Mutating a nanobody against a Chroococcidiopsis excisionase

This site on the Chroococcidiopsis excisionase mixes greasy side chains with acidic and basic ones across strands, loops and a little helix. A binder must cover the nonpolar patches while compensating any polar groups it takes away from water. All structures here, and every gain or loss, come from computation rather than measurement.

Target sequence: MKTANRFQEGDRLLPIEIAKTELEAKLGVGWSRKSIKRKIDQGCPFAWKQGIHYIQIGNKLASVNVDAILRELV

Starting nanobody: EVQLQASGGGLVQAGGSLRLSCAASRSLSDFRYTGWYRQAPGKQRELVASISSDGSTNYPDSVKGRFAISRDNAENTVYLQMNSLKPEDTAVYYCNTVGLDYRAFWGQGTQVTVSS

The predicted pose of the binder on its target:
């Protein structure tokens, strides 16, 4: 069972703009709000799950769990 | 580390009310925000209310006007008042906190069941 698909205690929920900075520093370009939303919509490069990898309020992406995202990719 | 104790769930008829409580092991003013989420069987966990350190609140349209989040800083407790409950509100409800370092901690779930 992959732990990357669970919200773990102490995982960080970062506002998108702060998350972009950290994710691009580790992974390279492509982590803007629009890019993240596109990845979620397409289900790439992993199966994105609300309440694990991101939090949405209505139709707006509010924050992301950067630790869960990094566990999927690194 | 933050400990959260959620309580107040139960069975209630449609149109009824419940009040959930979330007692934190630390001062609520130490957190960026505290929130309530719910997860129904077969659905993803969704935010239903949040309250920030300055007292600002946020709700999705599905509960706006029916749910109210509040806090008691003296008791380190956050509340969710749920009014005009519908069968669609049936879910496990979880509270969380997000600290200054953005780390999130979760309470145990409390079941809310709304019968028709």
């Amino acid at each position: 069972m992959k732990t990357a698909n669970r919200f773990q205690e102490g995982d960080r929920l970062l506002p998108i703009e702060i998350a972009k900075t950290e994710l691009e520093a580790k992974l390279g370009v492509g982590w803007s709000r629009k890019s993240i939303k596109r990845k979620i919509d397409q289900g790439c490069p992993f199966a994105w799950k609300q309440g694990i990898h991101y939090i949405q309020i209505g139709n707006k992406l509010a924050s992301v769990n950067v630790d869960a995202i990094l566990r999927e990719l690194v | 580390e933050v400990q959260l104790q959620a309580s107040g769930g139960g069975l209630v008829q449609a149109g009824g009310s419940l009040r959930l409580s979330c007692a934190a092991s630390r001062s609520l003013s130490d957190f960026r925000y505290t929130g309530w989420y719910r997860q129904a069987p077969g659905k993803q966990r969704e935010l239903v209310a949040s309250i920030s350190s300055d007292g600002s609140t946020n709700y999705p349209d599905s509960v706006k006007g029916r749910f109210a989040i509040s806090r008691d800083n003296a008791e380190n407790t956050v509340y969710l008042q749920m009014n005009s409950l519908k069968p669609e509100d049936t879910a496990v409800y979880y509270c969380n906190t997000v600290g200054l370092d953005y780390r999130a901690f979760w309470g145990q779930g409390t079941q809310v069941t709304v019968s028709s």

Numbering runs sequentially along each chain, without an antibody scheme. Mutations are always in the binder, and each mutant is built on and compared with the reference, the best design so far.

1. Q: Binder Arg103, in CDR3, hydrogen-bonds to the backbone of target Gly10 and lies against target Arg12. Is R103N expected to enhance or reduce affinity?
A: It is expected to reduce it greatly. The mutant has no reliable modelled placement. Asparagine can donate hydrogen bonds but may be too short to replace arginine here.

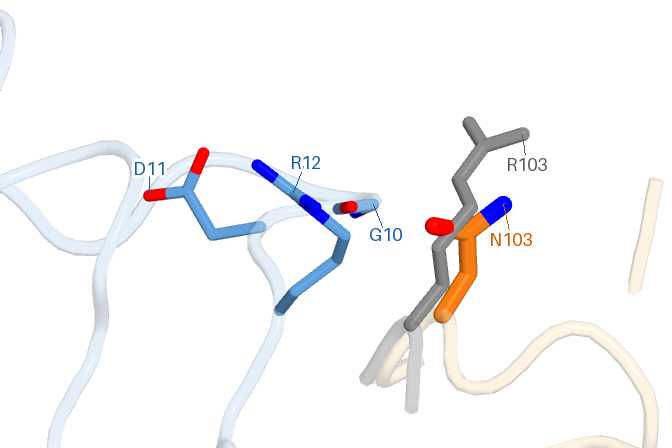
R103N on the reference pose near target Gly10, Asp11 and Arg12, with the old side chain gray, the new one orange and target residues blue. Each close-up shows one of several predicted models, with close polar atoms joined by dashes; a bond that most other predictions lack is treated as absent in the text.

2. Q: Binder Ala104, in CDR3, touches target Phe7 and Leu13 and makes backbone-to-backbone hydrogen bonds with Gly10 and Asp11. True or false: A104I is predicted to outperform the reference.
A: False, it is predicted to underperform badly, with no trustworthy pose. A branched side chain probably lacks room where the backbones meet so closely.

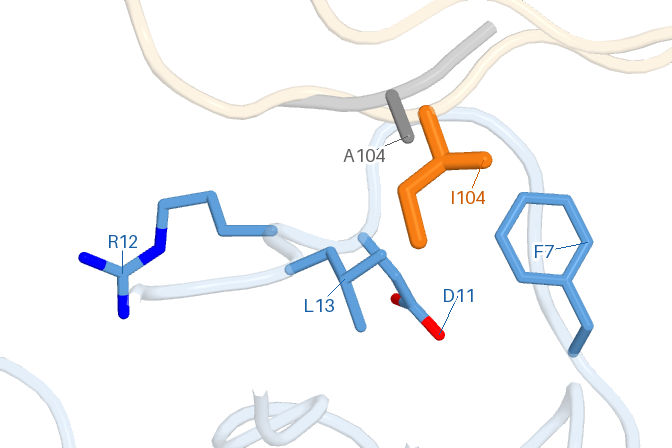
A104I beside target Phe7, Asp11, Arg12 and Leu13.

3. Q: I'm considering ordering R103E, which reverses the binder's charge beside target Gly10 and Arg12. Is it predicted to bind better or worse?
A: Much worse in the prediction, and its docking is uncertain. Glutamate might attract Arg12, but it cannot donate a hydrogen bond to a backbone carbonyl, which may matter more.

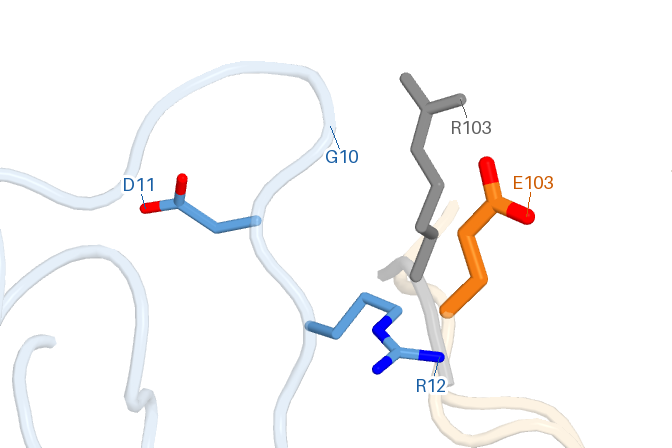
R103E beside target Gly10, Asp11 and Arg12.

4. Q: A104H puts a polar ring where the binder's methyl group meets target Phe7 and Leu13. Is it expected to raise or lower affinity?
A: A steep fall is expected, and no dependable complex emerges. Histidine and isoleucine differ in polarity yet fare alike, suggesting that size is the obstacle.

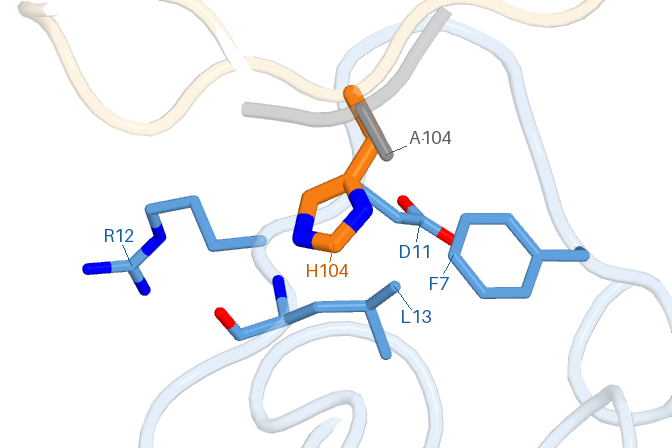
A104H on the reference pose, near target Phe7, Asp11, Arg12 and Leu13.

5. Q: Binder Tyr102, in CDR3, pairs its backbone with target Leu13 and rests against Leu13, Leu14, Pro15 and Ile18. True or false: Y102D would beat the reference in predicted binding.
A: False, it falls far behind and cannot be placed with confidence. A short, charged side chain is probably poor cover for this nonpolar patch.

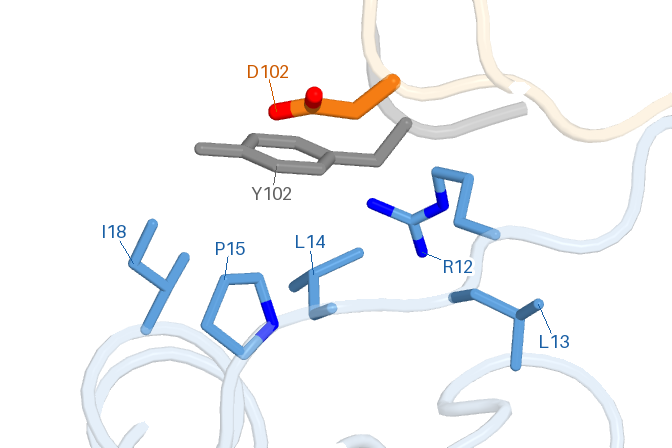
Y102D on the reference pose, near target Leu13, Leu14, Pro15 and Ile18.

6. Q: Binder Val98, in CDR3, sits against target Leu13. If I order V98Y, should I expect better or worse binding?
A: Expect much worse. The model finds no convincing arrangement, perhaps because the large ring does not fit the space valine fills.

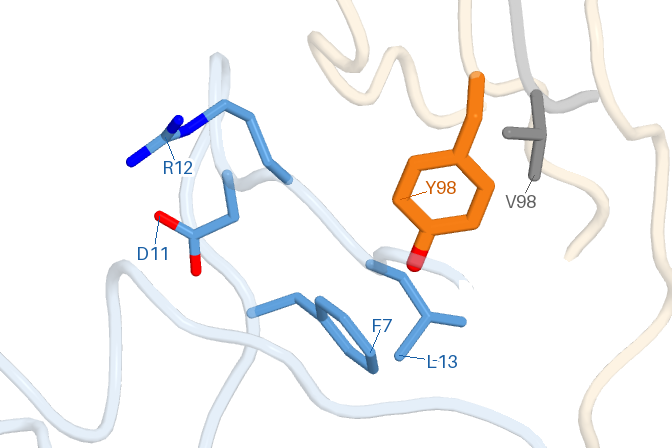
V98Y with target Phe7, Asp11, Arg12 and Leu13.

7. Q: Y102K/R103A/F105Y alters three CDR3 residues. Tyr102 covers the target's Leu14 patch, Arg103 bonds to its Gly10, and Phe105 lies against its Glu9 and Gly10. Is the set expected to enhance or reduce affinity?
A: It is expected to reduce it, and the pose is unresolved. Losing the ring at 102 and the donor at 103 could each hurt, but their effects cannot be separated.

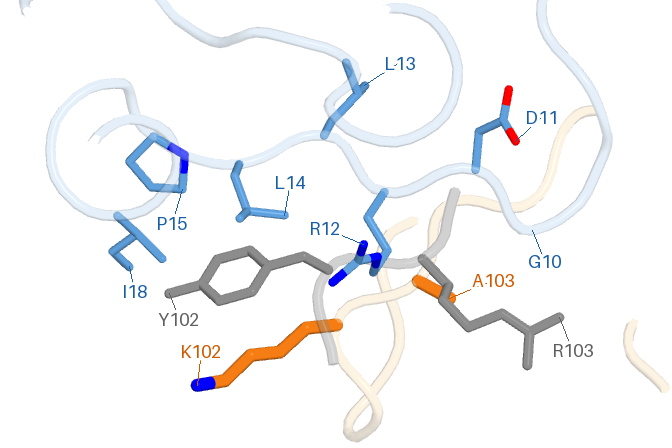
Y102K/R103A on the reference pose, near target Gly10, Arg12, Leu14 and Ile18.

8. Q: Binder Tyr33, in CDR1, grazes target Leu13 and Ser63, while Val98 and Ala104 both touch Leu13. True or false: Y33I/V98Y/A104P is predicted to outperform the reference.
A: False, it is predicted to do far worse, without a credible pose. V98Y already fares badly alone, and proline lacks the backbone NH that position 104 probably uses to bond to the target.

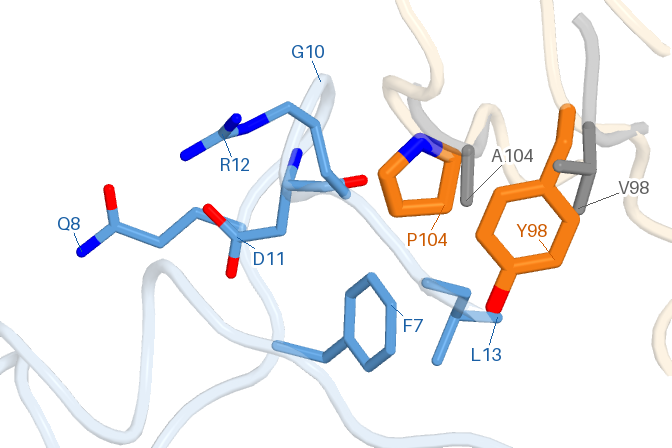
V98Y/A104P on the reference pose, near target Phe7, Gly10, Asp11 and Leu13.

9. Q: Y102N puts a neutral amide where the binder's ring meets target Leu14, Pro15 and Ile18. Would I be ordering a better or worse predicted binder?
A: A far worse one, with no well-defined docking. Since asparagine fares like aspartate, lost ring surface seems a likelier cause than charge alone.

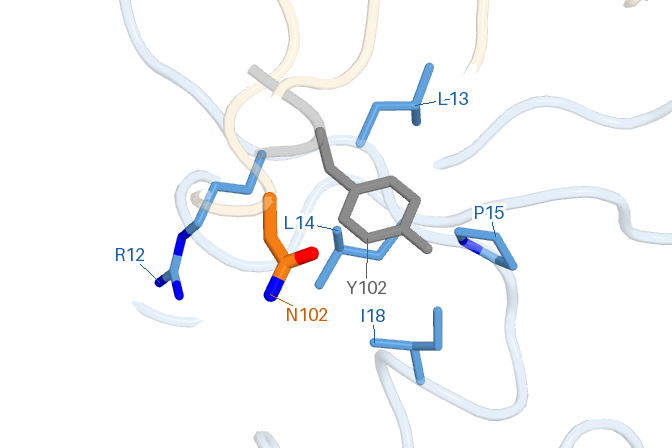
Y102N beside target Leu13, Leu14, Pro15 and Ile18.

10. Q: Y33Q replaces the CDR1 ring that brushes target Leu13 and Ser63 with a flexible amide. Is it expected to enhance or reduce affinity?
A: It is expected to enhance it, and this mutant becomes the reference. Gln33 makes no consistent contact with the target, so the contacts do not explain the gain.

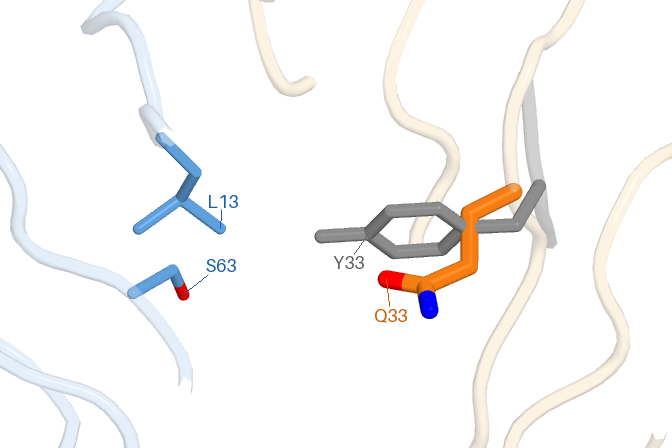
Y33Q near target Leu13 and Ser63.

11. Q: Binder Tyr102 now lies against target Arg12, Leu14, Pro15 and Ile18, keeping its backbone bond with Leu13. True or false: Y102E is predicted to outperform the reference.
A: False, predicted binding is far weaker and the placement doubtful. Any attraction to Arg12 apparently cannot repay the lost nonpolar contact.

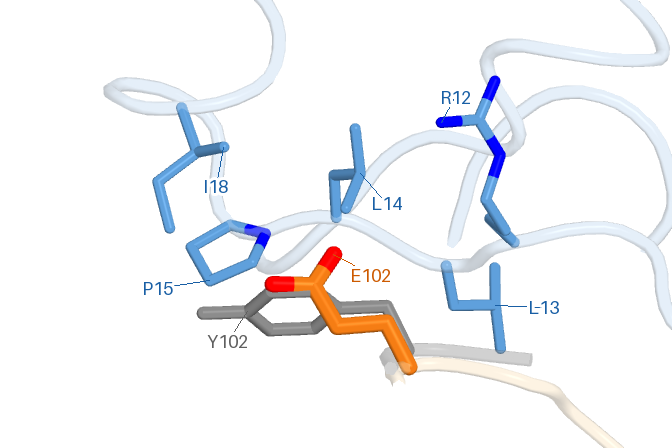
Y102E on the reference pose, near target Arg12, Leu14, Pro15 and Ile18.

12. Q: I could order Y102G, which removes the binder side chain covering target Leu14, Pro15 and Ile18. Is it predicted to bind better or worse?
A: Much worse; the model settles on no reliable pose. Glycine could still make the backbone bond with Leu13, so that bond alone seems insufficient.

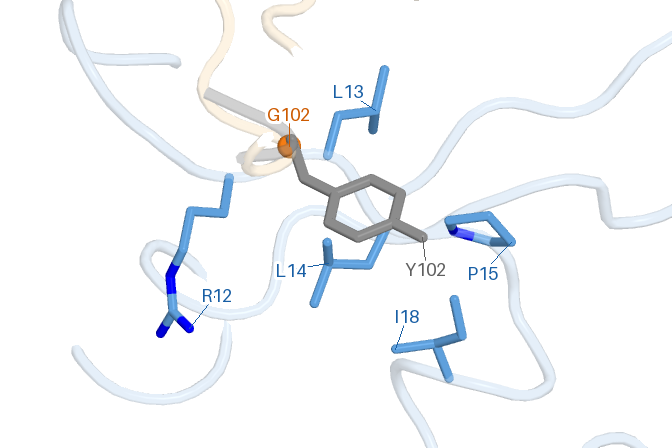
Y102G beside target Leu13, Leu14, Pro15 and Ile18.

13. Q: In CDR3, Asn96 skims target Leu13, Tyr102 covers the Leu14 patch, and Phe105 meets Glu9 and Gly10. Is N96Q/Y102D/F105L expected to raise or lower affinity?
A: It is expected to lower it sharply, leaving the docking uncertain. Y102D alone was already costly, so little can be learned about the other two mutations.

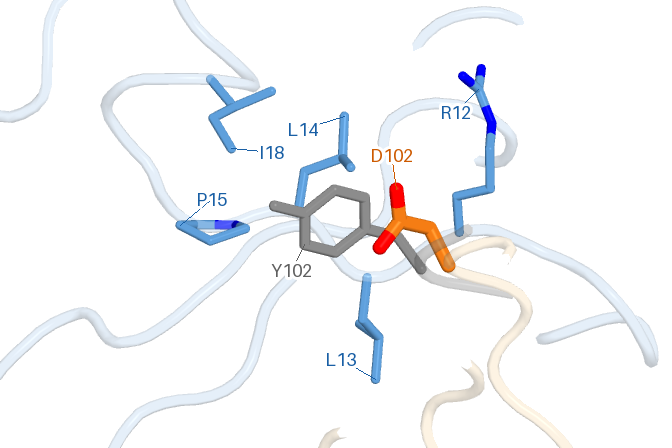
Y102D on the reference pose, near target Arg12, Leu14, Pro15 and Ile18.

14. Q: Binder Asp101, in CDR3, makes only glancing contact with target Arg12. True or false: D101Y would surpass the reference in predicted binding.
A: False, it trails by a wide margin and lacks a trustworthy pose. So light a contact hardly explains this, though aspartate may support the loop's shape or attract Arg12 from a distance.

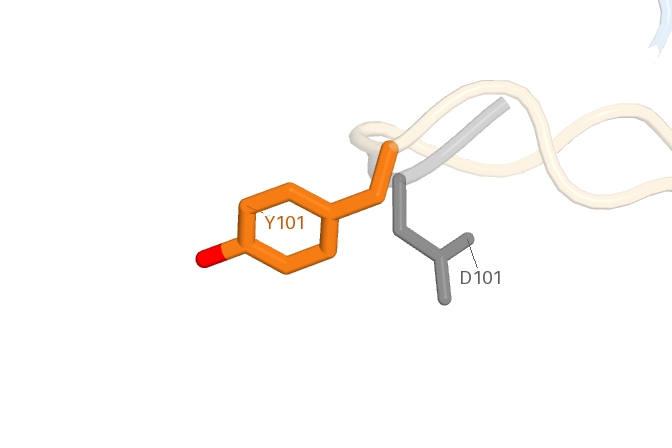
D101Y, with no target residue close enough to be drawn.

15. Q: Binder Asn58, in CDR2, touches target Ile57 in the starting design; Arg103 bonds to target Gly10, and Phe105 lies against Glu9 and Gly10. If I order N58Q/R103A/F105I, should I expect better or worse binding?
A: Expect far worse, with no secure placement. Losing arginine is a plausible cause given the single mutants at 103, but this set does not isolate it.

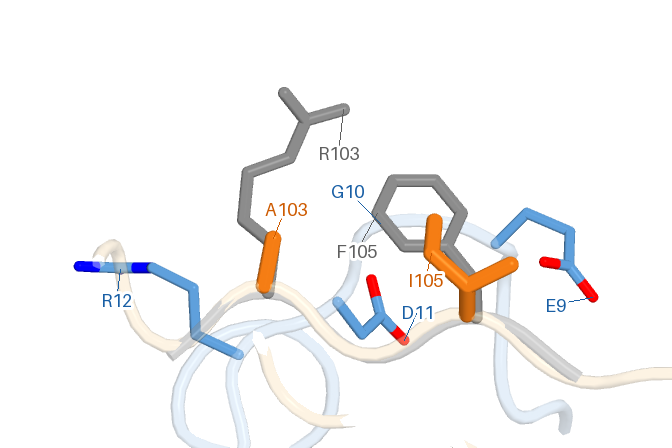
R103A/F105I on the reference pose, near target Glu9, Gly10, Asp11 and Arg12.

16. Q: Binder Val98 now only brushes target Leu13. Is V98T, which swaps a methyl for a hydroxyl, expected to enhance or reduce affinity?
A: It is expected to reduce it greatly, and the complex is poorly defined. Taken with V98Y, this suggests a need for a compact nonpolar residue, although the faint contact does not account for so large a loss.

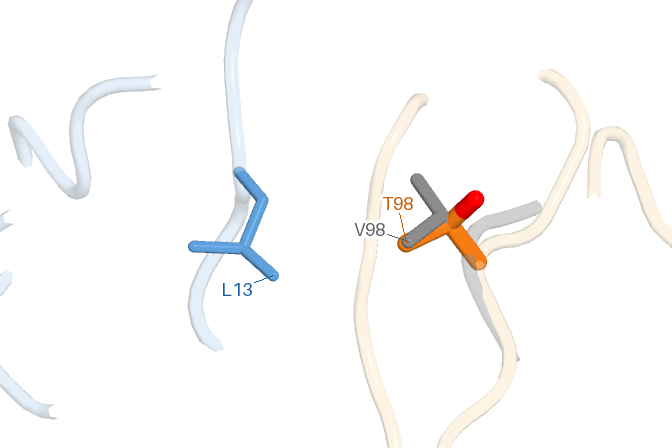
V98T beside target Leu13.

17. Q: Binder Phe105 rests against target Glu9 and Gly10. True or false: F105H is predicted to outperform the reference.
A: True, and it becomes the reference, keeping Y33Q. His105 stays against Glu9 and hydrogen-bonds to it, which phenylalanine's ring cannot do and which probably helps. The pose also shifts. Binder Gln33 reaches target Ile55, while framework Tyr37 leaves Ile55 to touch Phe7 and bond to the Gly51 backbone. Framework Gln44 loses target Lys49 and Gln50.

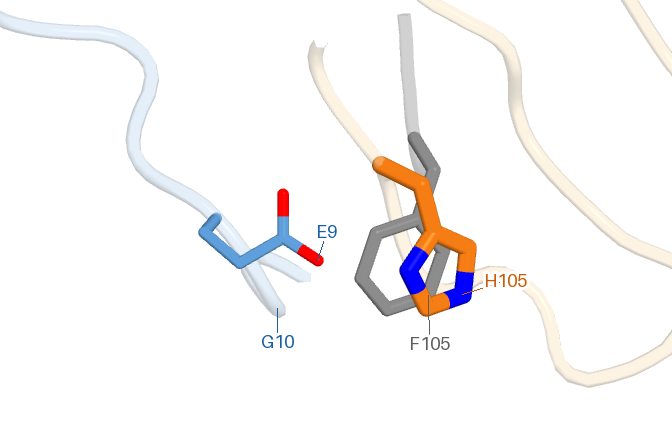
F105H beside target Glu9 and Gly10.

18. Q: Binder Gln33 touches target Ile55, Asn96 grazes Phe7, and Arg103 bonds to Gly10 while close to the like charge of Arg12. Is Q33F/N96Y/R103D a better or worse predicted binder to order?
A: Much worse, and it docks differently. Asp103 forms salt bridges with target Arg38 and Lys39, Tyr96 meets target Pro45, and Phe33 has no lasting contact. The new charge pairs apparently cannot replace the original interface, though no single mutation can be blamed.

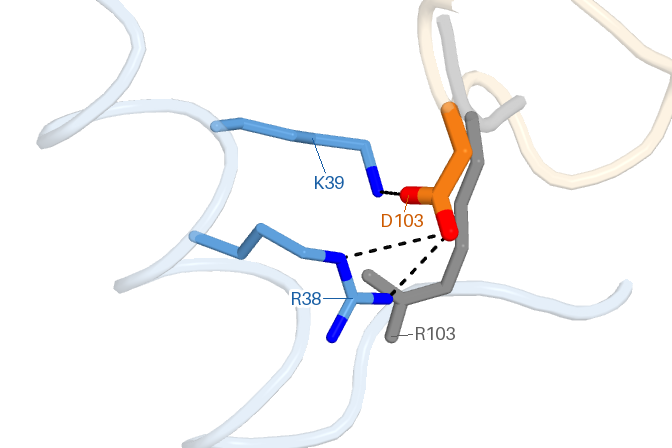
R103D with target Arg38 and Lys39, the old binder laid onto the new pose.

19. Q: Binder Thr34, in CDR1, has no regular target contact, and Asn58 now bonds to the backbone of target Gln56. Ala104 touches target Phe7 and pairs with the Gly10 and Asp11 backbone. Is T34N/N58G/A104G expected to enhance or reduce affinity?
A: It is expected to enhance it, and all three mutations are kept. Asn34 still makes no steady contact, Gly58 just grazes target Ile57, and Gly104 retains the backbone bonds while losing Phe7. Binder Asn96 now rests on Phe7, and Tyr37 loses target Ile52. Glycine may ease the close backbone approach, but the credit cannot be assigned to one mutation.

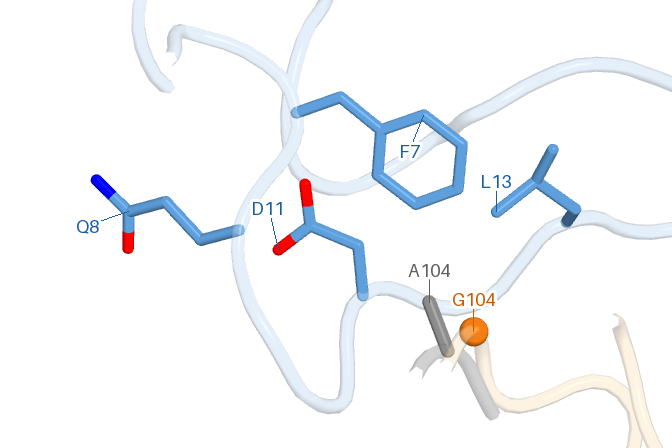
A104G with target Phe7, Gln8, Asp11 and Leu13.

The best design overall is Y33Q/T34N/N58G/A104G/F105H, which has a confidently modelled interface and is predicted to bind far better than the starting nanobody.

Final sequence: EVQLQASGGGLVQAGGSLRLSCAASRSLSDFRQNGWYRQAPGKQRELVASISSDGSTGYPDSVKGRFAISRDNAENTVYLQMNSLKPEDTAVYYCNTVGLDYRGHWGQGTQVTVSS

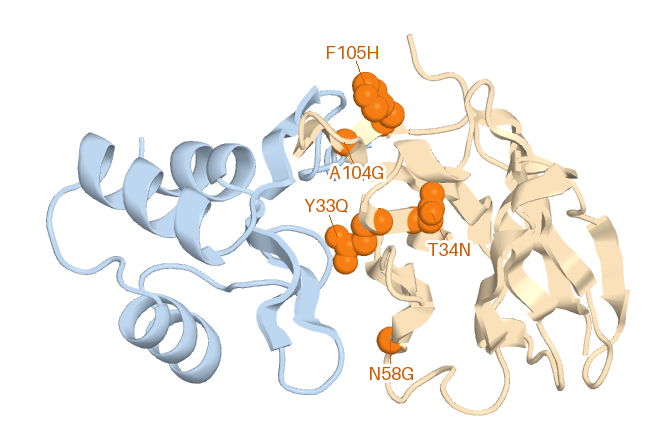
The final complex, with the target pale blue, the binder pale orange and side chains that differ from the start as orange spheres.

The predictions favor a binder whose residues 102 to 106 follow the target's backbone from Phe7 to Leu13, hydrogen-bonding along it. They favor tyrosine at 102 to cover target Leu14, Pro15 and Ile18, and arginine at 103 to bond to Gly10, despite nearby Arg12. Position 104 suits a tiny residue, glycine or alanine, and 105 suits histidine, a ring that can bond to Glu9.

Around this core, the predictions favor keeping binder Val98 against target Leu13 and retaining Asp101. Binder Gln33 ends up touching Ile55 and bonding to Ser63, while binder Tyr37, Asn96 and Trp106 gather around target Phe7; the two framework aromatics are untested. The changes to avoid are small or acidic replacements at 102 and 103, bulk at 104, a large or polar residue at 98, and tyrosine at 101.